# Reading a nanobody interface, substitution by substitution

The target is a cyclic nucleotide-binding domain-containing protein from Bdellovibrionales, or possibly one domain of it.

Target sequence: MYSLIKKQANDVVLTEGTLEPYIYIIKSGTLNAIKSHGRQTQVIAQLNPGDFVGEMAHLGSVKAHSASIVAAVDSELIQIDADKIFDVLAQNPIWLKALLKNLVKKIEVANNKQHPKFN

Starting nanobody (VHH) sequence: QVQLVESGGGLAQAGGSLRLSCAASGRTLSYVATAWFRQPPGKEREFVAAGSWYNGKTYYADSVKGRFTISRDNAKNTVYLQMNSLKPEDTAVYYCAALNGGYVDDPEDYAYWGQGTQVTVSS

A model of the two together, with the target as the first chain:
Amino acid sequence: MYSLIKKQANDVVLTEGTLEPYIYIIKSGTLNAIKSHGRQTQVIAQLNPGDFVGEMAHLGSVKAHSASIVAAVDSELIQIDADKIFDVLAQNPIWLKALLKNLVKKIEVANNKQHPKFN
Amino acid sequence: QVQLVESGGGLAQAGGSLRLSCAASGRTLSYVATAWFRQPPGKEREFVAAGSWYNGKTYYADSVKGRFTISRDNAKNTVYLQMNSLKPEDTAVYYCAALNGGYVDDPEDYAYWGQGTQVTVSS
């Protein structure tokens, strides 16, 4: 089951280094992914309606958000319990979960090459 | 596309307090931190305090630690600098600034700047 939530511009949706039981889909607005290393910070991606947020921490190799996610404008998000996603994957052929994990790993590798300071 | 407006400056006595406000407005903007810088008379602009609000960290110049506190009210799009135990050497024009990316304490990395508010501390 899902919930609709609203975020004001500059509200924090996800914090780098934490893990929460939710994944989000952007219904409206724009979010930014922000990484930091020491005193240095960078916006590494802009996220738009239809994009997932927070899925990498649940599907990837590191069980913590690799970036903070902040609303760039007033935004509306679909909040999904991450356990519900895993329930759906368990009801489907095993290759679907394997495909998703493989794609996540490829994304992790690509991100590491592009932003080495923040990995 | 972000406009920053400082307020709350003025004249204070040594040992007194002031609170500066920095109101942000404008179109969609991804900024990762906000900061206060100051320019004392006849000196270069220097770092005072910063907040990287997305991870809750705050940073202070050694000269103001324990006396100044930076905070944010996101509902009002406003950042504050609470200045306690003021000293004459705190006399400066105070600037609010917003960072797109880079080092939180490096003024050359800041993309947006307010016009400044004067703080004068008399002995």

The target site includes the strand residues Asn32, Ile34, Ser36, Gln40 to Val43, Ser68, Val70 and Ala71, and the loop residues Gln8 to Val12, Thr15, Glu16, Gly38, Arg39 and Ala72. Numbering runs sequentially along each chain and follows no antibody scheme.

All structures here, and all verdicts on whether binding rises, falls or holds, are computed rather than measured. Each candidate is made from, and compared with, the reference: the best design so far, initially the starting nanobody.

## Candidate 1: V32M

The starting nanobody cannot be placed reliably on the target, so its CDR1 residue Val32 has no known partners. What does a longer methionine do here?

Prediction: V32M is expected to hurt binding and is dropped. The placement stays uncertain, so contacts offer no explanation.

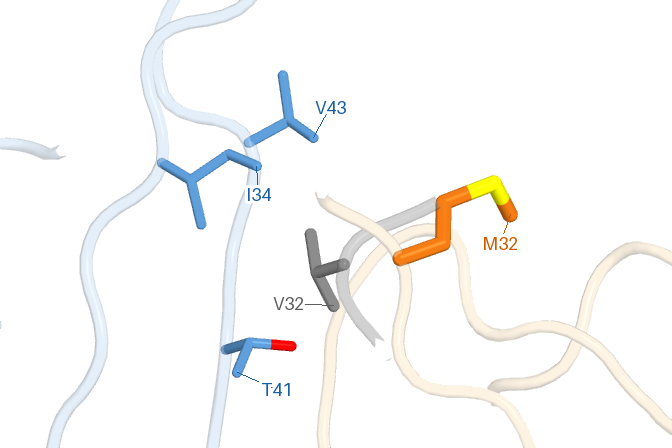
V32M near target Ile34, Thr41 and Val43, with the old side chain gray, the new one orange and target residues blue. Each close-up shows one of several predicted models, with close polar atoms joined by dashes; the description keeps to bonds found in a majority of the models.

## Candidate 2: S52M

Binder Ser52, in CDR2, also has no assignable contacts. How does methionine fare in its place?

Prediction: S52M is predicted to improve binding, and this candidate becomes the reference. A credible complex emerges, with Met52 against target Arg39 and Thr41. Its flexible, nonpolar chain probably covers their carbon-rich portions, which serine may be too short to reach.

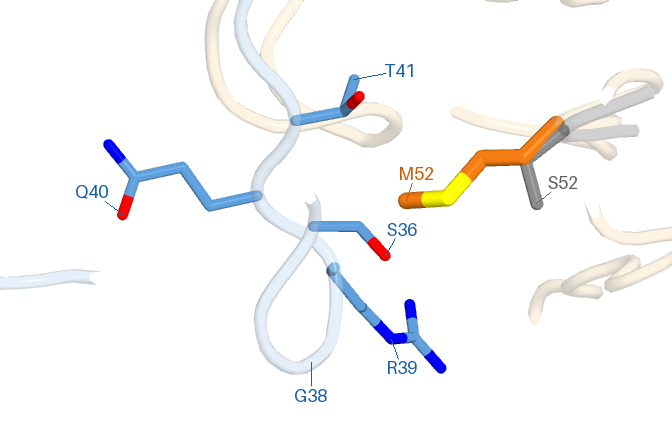
S52M beside target Ser36 and Gly38 to Thr41.

## Candidate 3: G102E

In CDR3, binder Gly102 forms a backbone-to-backbone hydrogen bond with target Thr41. What happens if it becomes glutamate?

Prediction: The calculation strongly disfavors G102E, and no reliable complex remains. Where backbones come this close, a side chain may crowd the pairing or restrict a shape that glycine adopts easily.

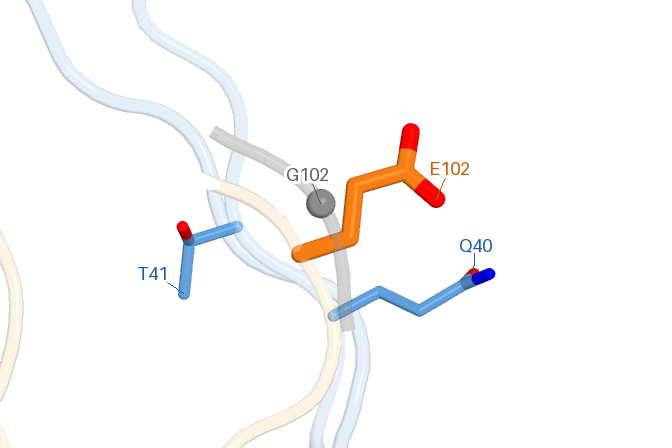
G102E with target Gln40 and Thr41.

## Candidate 4: V104I

Binder Val104, also in CDR3, rests against target Arg39, and their backbones share a hydrogen bond. What follows from lengthening it to isoleucine?

Prediction: V104I is predicted to impair binding, so valine stays. The binder's position becomes uncertain. The fit may be too snug for an extra carbon, though no contacts confirm this.

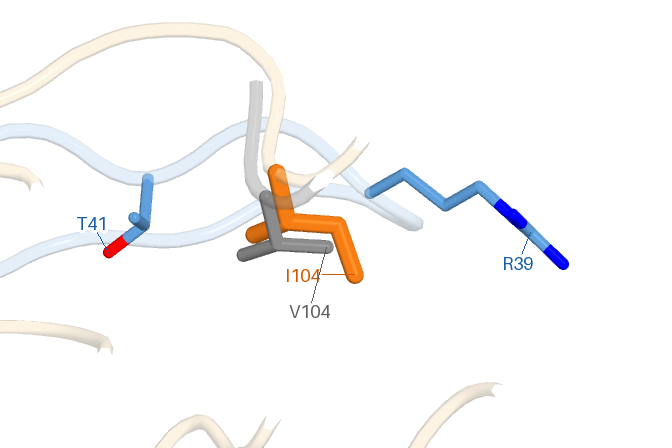
V104I with target Arg39 and Thr41.

## Candidate 5: S30N

Binder Ser30, in CDR1, hydrogen-bonds to target Asn32. How does asparagine, another polar residue, compare?

Prediction: Expected binding is about the same, and the reference stands. Asn30 only grazes target Asn32, Val43 and Gln46. Elsewhere, binder Leu29 gains a backbone-to-backbone hydrogen bond with target Ala72, and binder Asn100 meets target Val43, perhaps offsetting the lost serine bond.

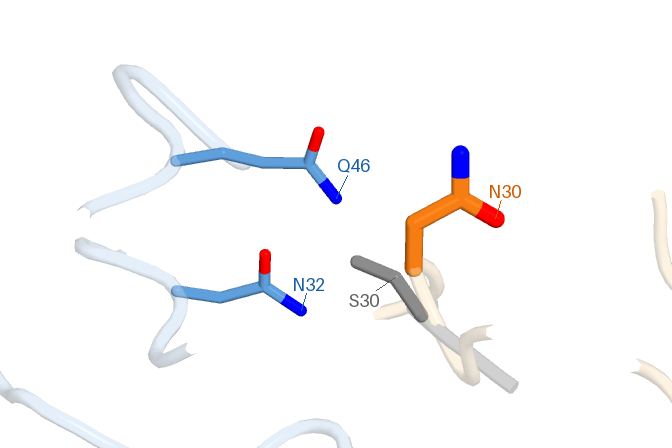
S30N near target Asn32 and Gln46, with the old binder laid onto the new pose.

## Candidate 6: G102R

Binder Gly102 pairs with the backbone of target Thr41. What is the effect of a long, positively charged arginine?

Prediction: G102R is expected to hurt binding greatly, and the complex is no longer well defined. Since both charges fare badly, the likelier problem is having a side chain at all.

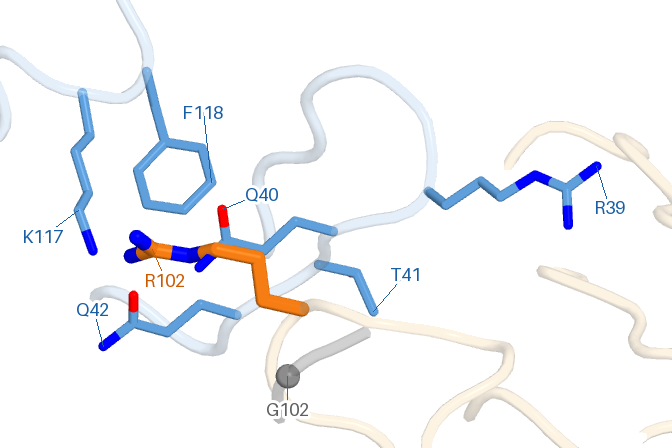
G102R near target Arg39 to Gln42, Lys117 and Phe118, with the variant laid onto the earlier design's pose.

## Candidate 7: G102T

What if binder Gly102, the backbone partner of target Thr41, becomes a small, neutral threonine?

Prediction: G102T is also strongly disfavored by the calculation, again without a dependable placement. This supports a need for glycine's minimal size or backbone freedom, and glycine stays.

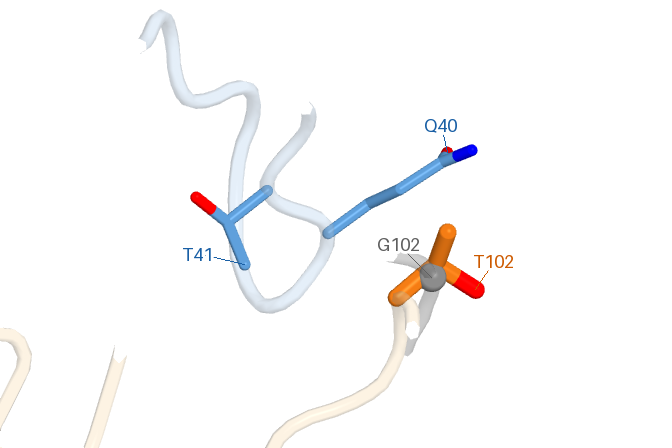
G102T with target Gln40 and Thr41.

## Candidate 8: Y59W

Binder Tyr59, in CDR2, lies against target Arg39 and hydrogen-bonds to the backbone of target Gly38. How does tryptophan compare?

Prediction: Predicted binding hardly moves, so tyrosine is kept. Trp59 still meets Arg39, but the Gly38 bond disappears, as does binder Met52's contact with Arg39. Either aromatic face seems able to accommodate the arginine.

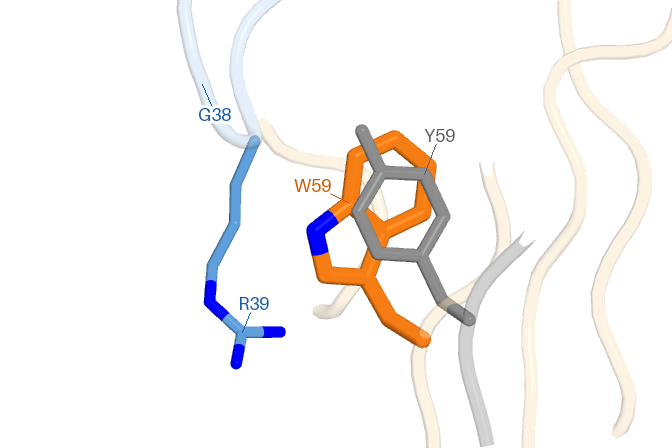
Y59W with target Gly38 and Arg39.

## Candidate 9: Y59E and G101L

Binder Tyr59 contacts target Gly38 and Arg39, while binder Gly101, in CDR3, brushes target Thr41 and Gln42. What do glutamate at 59 and leucine at 101 do together?

Prediction: The pair is predicted to impair binding severely and is discarded. No trustworthy complex results. Losing the ring beside Arg39 or crowding CDR3 could be responsible, but the effects cannot be separated.

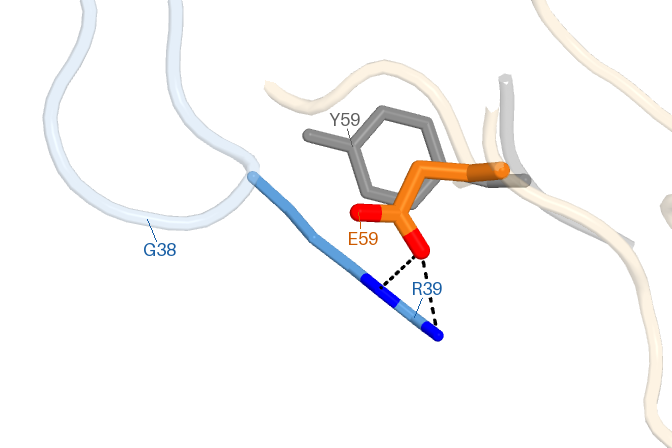
Y59E with target Gly38 and Arg39.

## Candidate 10: S30F

Binder Ser30 hydrogen-bonds to target Asn32. What comes of exchanging its hydroxyl for a phenylalanine ring?

Prediction: S30F is expected to help binding greatly and enters the reference. Phe30 nestles against target Asn32, Val43, Val70 and Ala72. Nearby, binder Thr28 now meets target Ala9, and binder Tyr31 lies against target Asn10, with a backbone hydrogen bond to it. The ring probably covers a largely hydrophobic patch that serine and asparagine cannot fill, helping to seat CDR1.

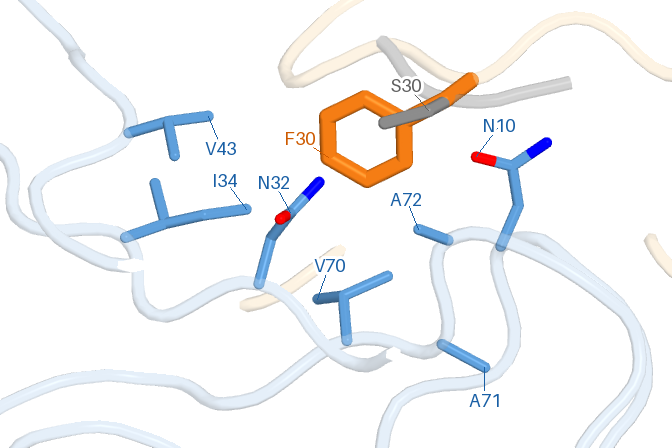
S30F among target Asn10, Asn32, Ile34, Val43 and Val70 to Ala72.

## Candidate 11: F30I and Y103I

Binder Phe30 covers target Asn32, Val43, Val70 and Ala72. Binder Tyr103, in CDR3, lies along target Arg39 and Gln40 and hydrogen-bonds to the latter. How does isoleucine at both positions perform?

Prediction: The calculation heavily disfavors the pair, and both rings stay. Ile30 retains only Ala72, and Ile103 scarcely reaches Arg39 and Gln40. Binder Leu29 and Tyr31 lose backbone hydrogen bonds to target Asn10, while binder Tyr54 loses one to target Thr15 but gains contact with target Ser36. Isoleucine seems to cover less than the rings do, though neither substitution can be blamed individually.

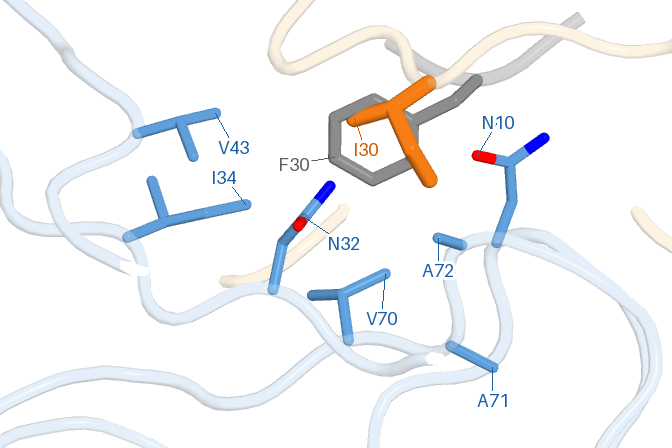
F30I among target Asn10, Asn32, Ile34, Val43 and Val70 to Ala72.

## Candidate 12: Y54H and N55Q

In CDR2, binder Tyr54 touches target Ile34, Ser68 and Val70, hydrogen-bonds to target Thr41, and has a backbone hydrogen bond with target Thr15. Binder Asn55 hydrogen-bonds to target Ser36. What changes with histidine at 54 and glutamine at 55?

Prediction: Together they are predicted to improve binding, giving a new reference. His54 gives up Val70, keeps the other contacts, and adds hydrogen bonds to Ser36 and Ser68, including a backbone bond with Ser68. Gln55 bonds to target Glu16 instead of Ser36, and binder Phe30 gains target Ala71. A compact polar ring plausibly suits this hydroxyl-rich spot, and glutamine adds reach, but the credit belongs to the pair.

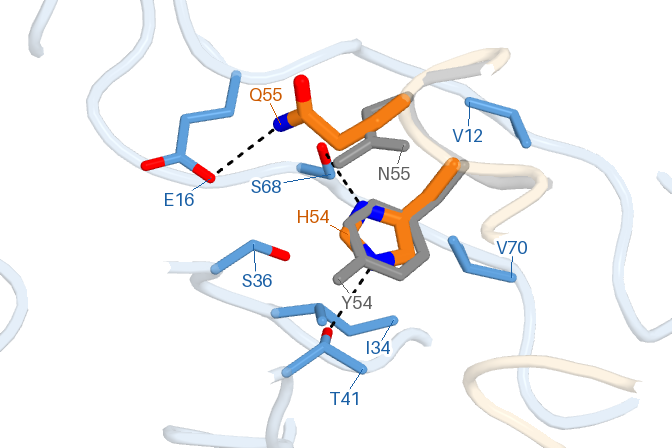
Y54H and N55Q near target Val12, Glu16, Ile34, Ser36, Thr41, Ser68 and Val70.

## Candidate 13: Y59W and G101D

Binder Tyr59 now contacts only target Arg39, and binder Gly101 skims target Thr41 and Gln42. What is the result of tryptophan at 59 with aspartate at 101?

Prediction: Binding is expected to stay level, and neither is adopted. Trp59 keeps Arg39, while Asp101 touches Gln42 and hydrogen-bonds to the backbone of target Val43. Binder His54 gains target Val12 but loses its Thr41 bond, and binder Met52 loses Arg39. The gains and losses may cancel.

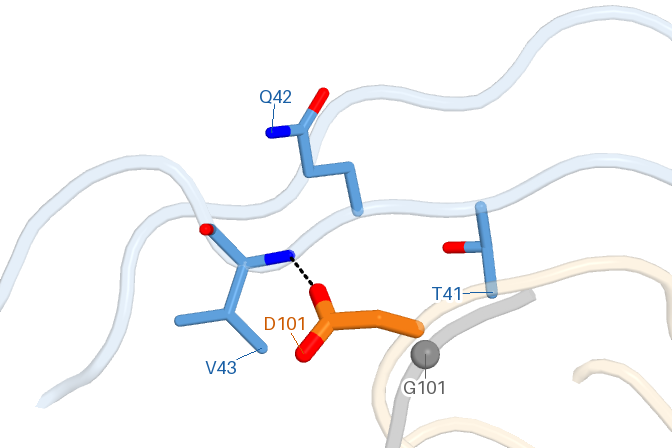
G101D beside target Thr41, Gln42 and Val43.

## Candidate 14: G102Q

Binder Gly102 still pairs with the backbone of target Thr41. How does a flexible, neutral glutamine fare in the current reference?

Prediction: G102Q is expected to hurt binding and is set aside. Gln102 preserves the backbone bond and adds a hydrogen bond to target Gln40. However, binder Phe30 loses target Ala71, binder His54 loses a bond to target Ser68, and binder Tyr103 loses target Arg39. Making room for a side chain apparently disturbs the wider fit.

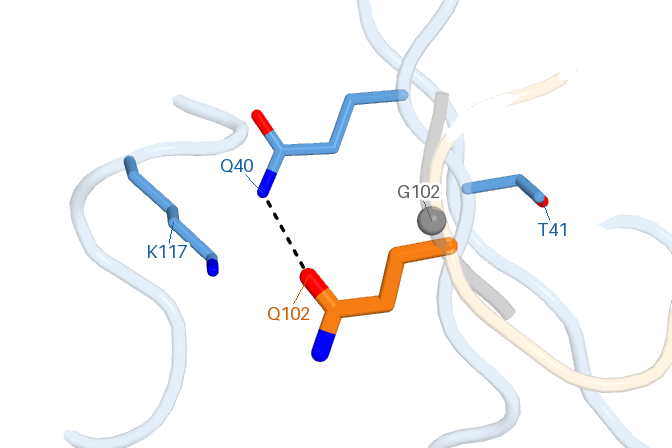
G102Q near target Gln40, Thr41 and Lys117.

## Candidate 15: Y59W

Binder Tyr59 leans on target Arg39. What does tryptophan do alone in this reference?

Prediction: The calculation has no clear preference, so tyrosine remains. Trp59 makes the same contact, suggesting that the larger ring adds little.

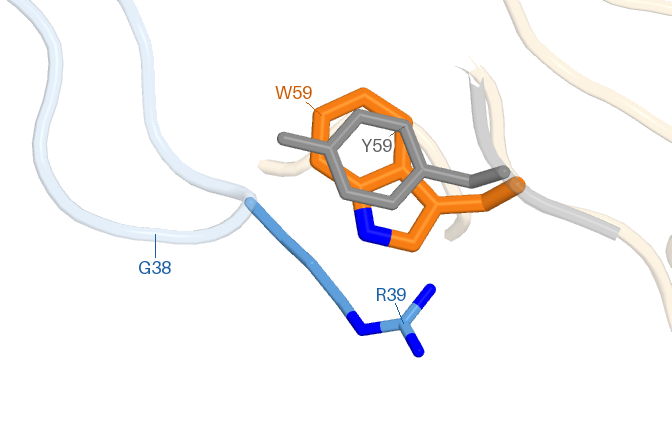
Y59W next to target Gly38 and Arg39.

## Candidate 16: G101D

Binder Gly101 lightly touches target Thr41 and Gln42. What does aspartate do here by itself?

Prediction: Modelled binding is essentially unchanged, and glycine is retained. Asp101 hydrogen-bonds to the backbone of target Val43, and binder Asn77 gains a bond to target Gln8. Meanwhile, binder Phe30 loses Val43, binder Met52 loses its Thr41 contact, and binder His54 its Thr41 bond. The new bonds seem only to replace what is lost.

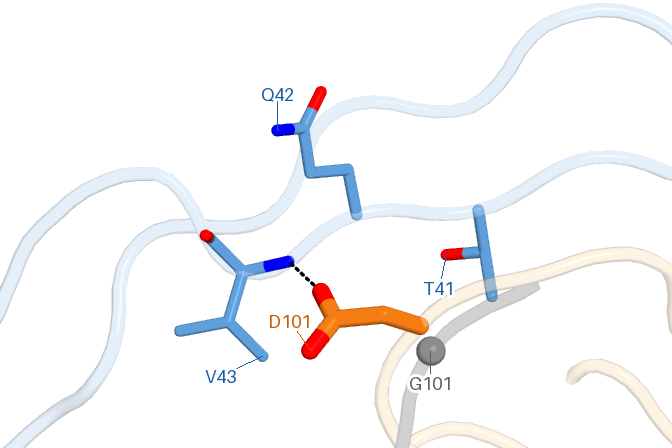
G101D next to target Thr41, Gln42 and Val43.

## Candidate 17: D106N

Binder Asp106, in CDR3, has no lasting contact with the target. What is the effect of neutralizing it to asparagine?

Prediction: D106N is predicted to leave binding much as it is, and is not carried forward. Asn106 also stays clear of the target, which probably explains why the charge matters little.

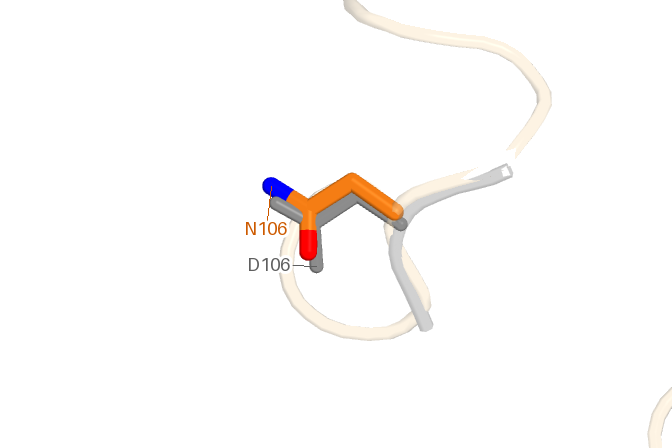
D106N, with no target residue close enough to be drawn.

## The resulting design

The best design overall is candidate 12, carrying S30F, S52M, Y54H and N55Q. Its predicted binding is far better than the starting nanobody's, and its interface is modelled with confidence.

Final sequence: QVQLVESGGGLAQAGGSLRLSCAASGRTLFYVATAWFRQPPGKEREFVAAGMWHQGKTYYADSVKGRFTISRDNAKNTVYLQMNSLKPEDTAVYYCAALNGGYVDDPEDYAYWGQGTQVTVSS

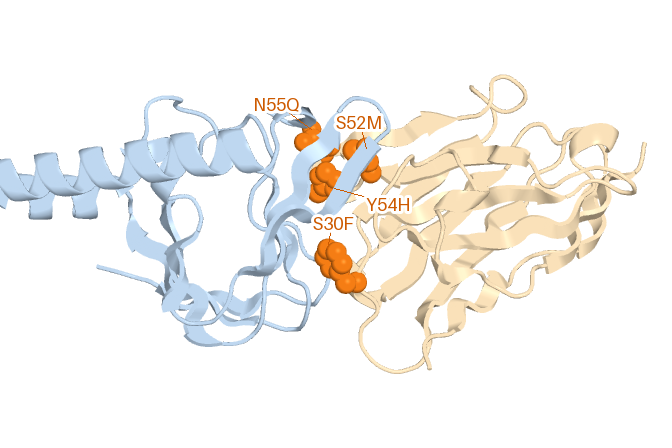
The whole final complex, with the target pale blue, the binder pale orange and side chains that differ from the start as orange spheres.

## What this target wants from a binder

In CDR1, the predictions favor a large hydrophobic ring at position 30, covering target Asn32, Ile34, Val43 and Val70 to Ala72. Beside it, binder Val32 meets target Ile34 and Thr41. The target's Ala9 to Asp11 loop is held by binder Thr28, Leu29 and Tyr31 and by framework Arg72 and Asn74, none of which is varied here.

In CDR2, they favor a flexible, nonpolar methionine at 52, against target Ser36, Arg39 and Thr41. They also favor the polar pair His54 and Gln55, bonding to target Thr15, Glu16, Ser36, Thr41 and Ser68. At 59, tyrosine and tryptophan serve about equally beside target Arg39.

In CDR3, they favor Gly102 and Val104, whose backbones pair with target Thr41 and Arg39. In the final model, binder Tyr103 lies along target Arg39 and Gln40, and binder Asp105 forms a salt bridge with Arg39.

The predictions argue against every side chain tried at 102, against enlarging binder Val32 to methionine or Val104 to isoleucine, and against the pairs Y59E with G101L and F30I with Y103I. As G101D and G102Q suggest, an added hydrogen bond brings no expected gain when it comes at the cost of contacts elsewhere.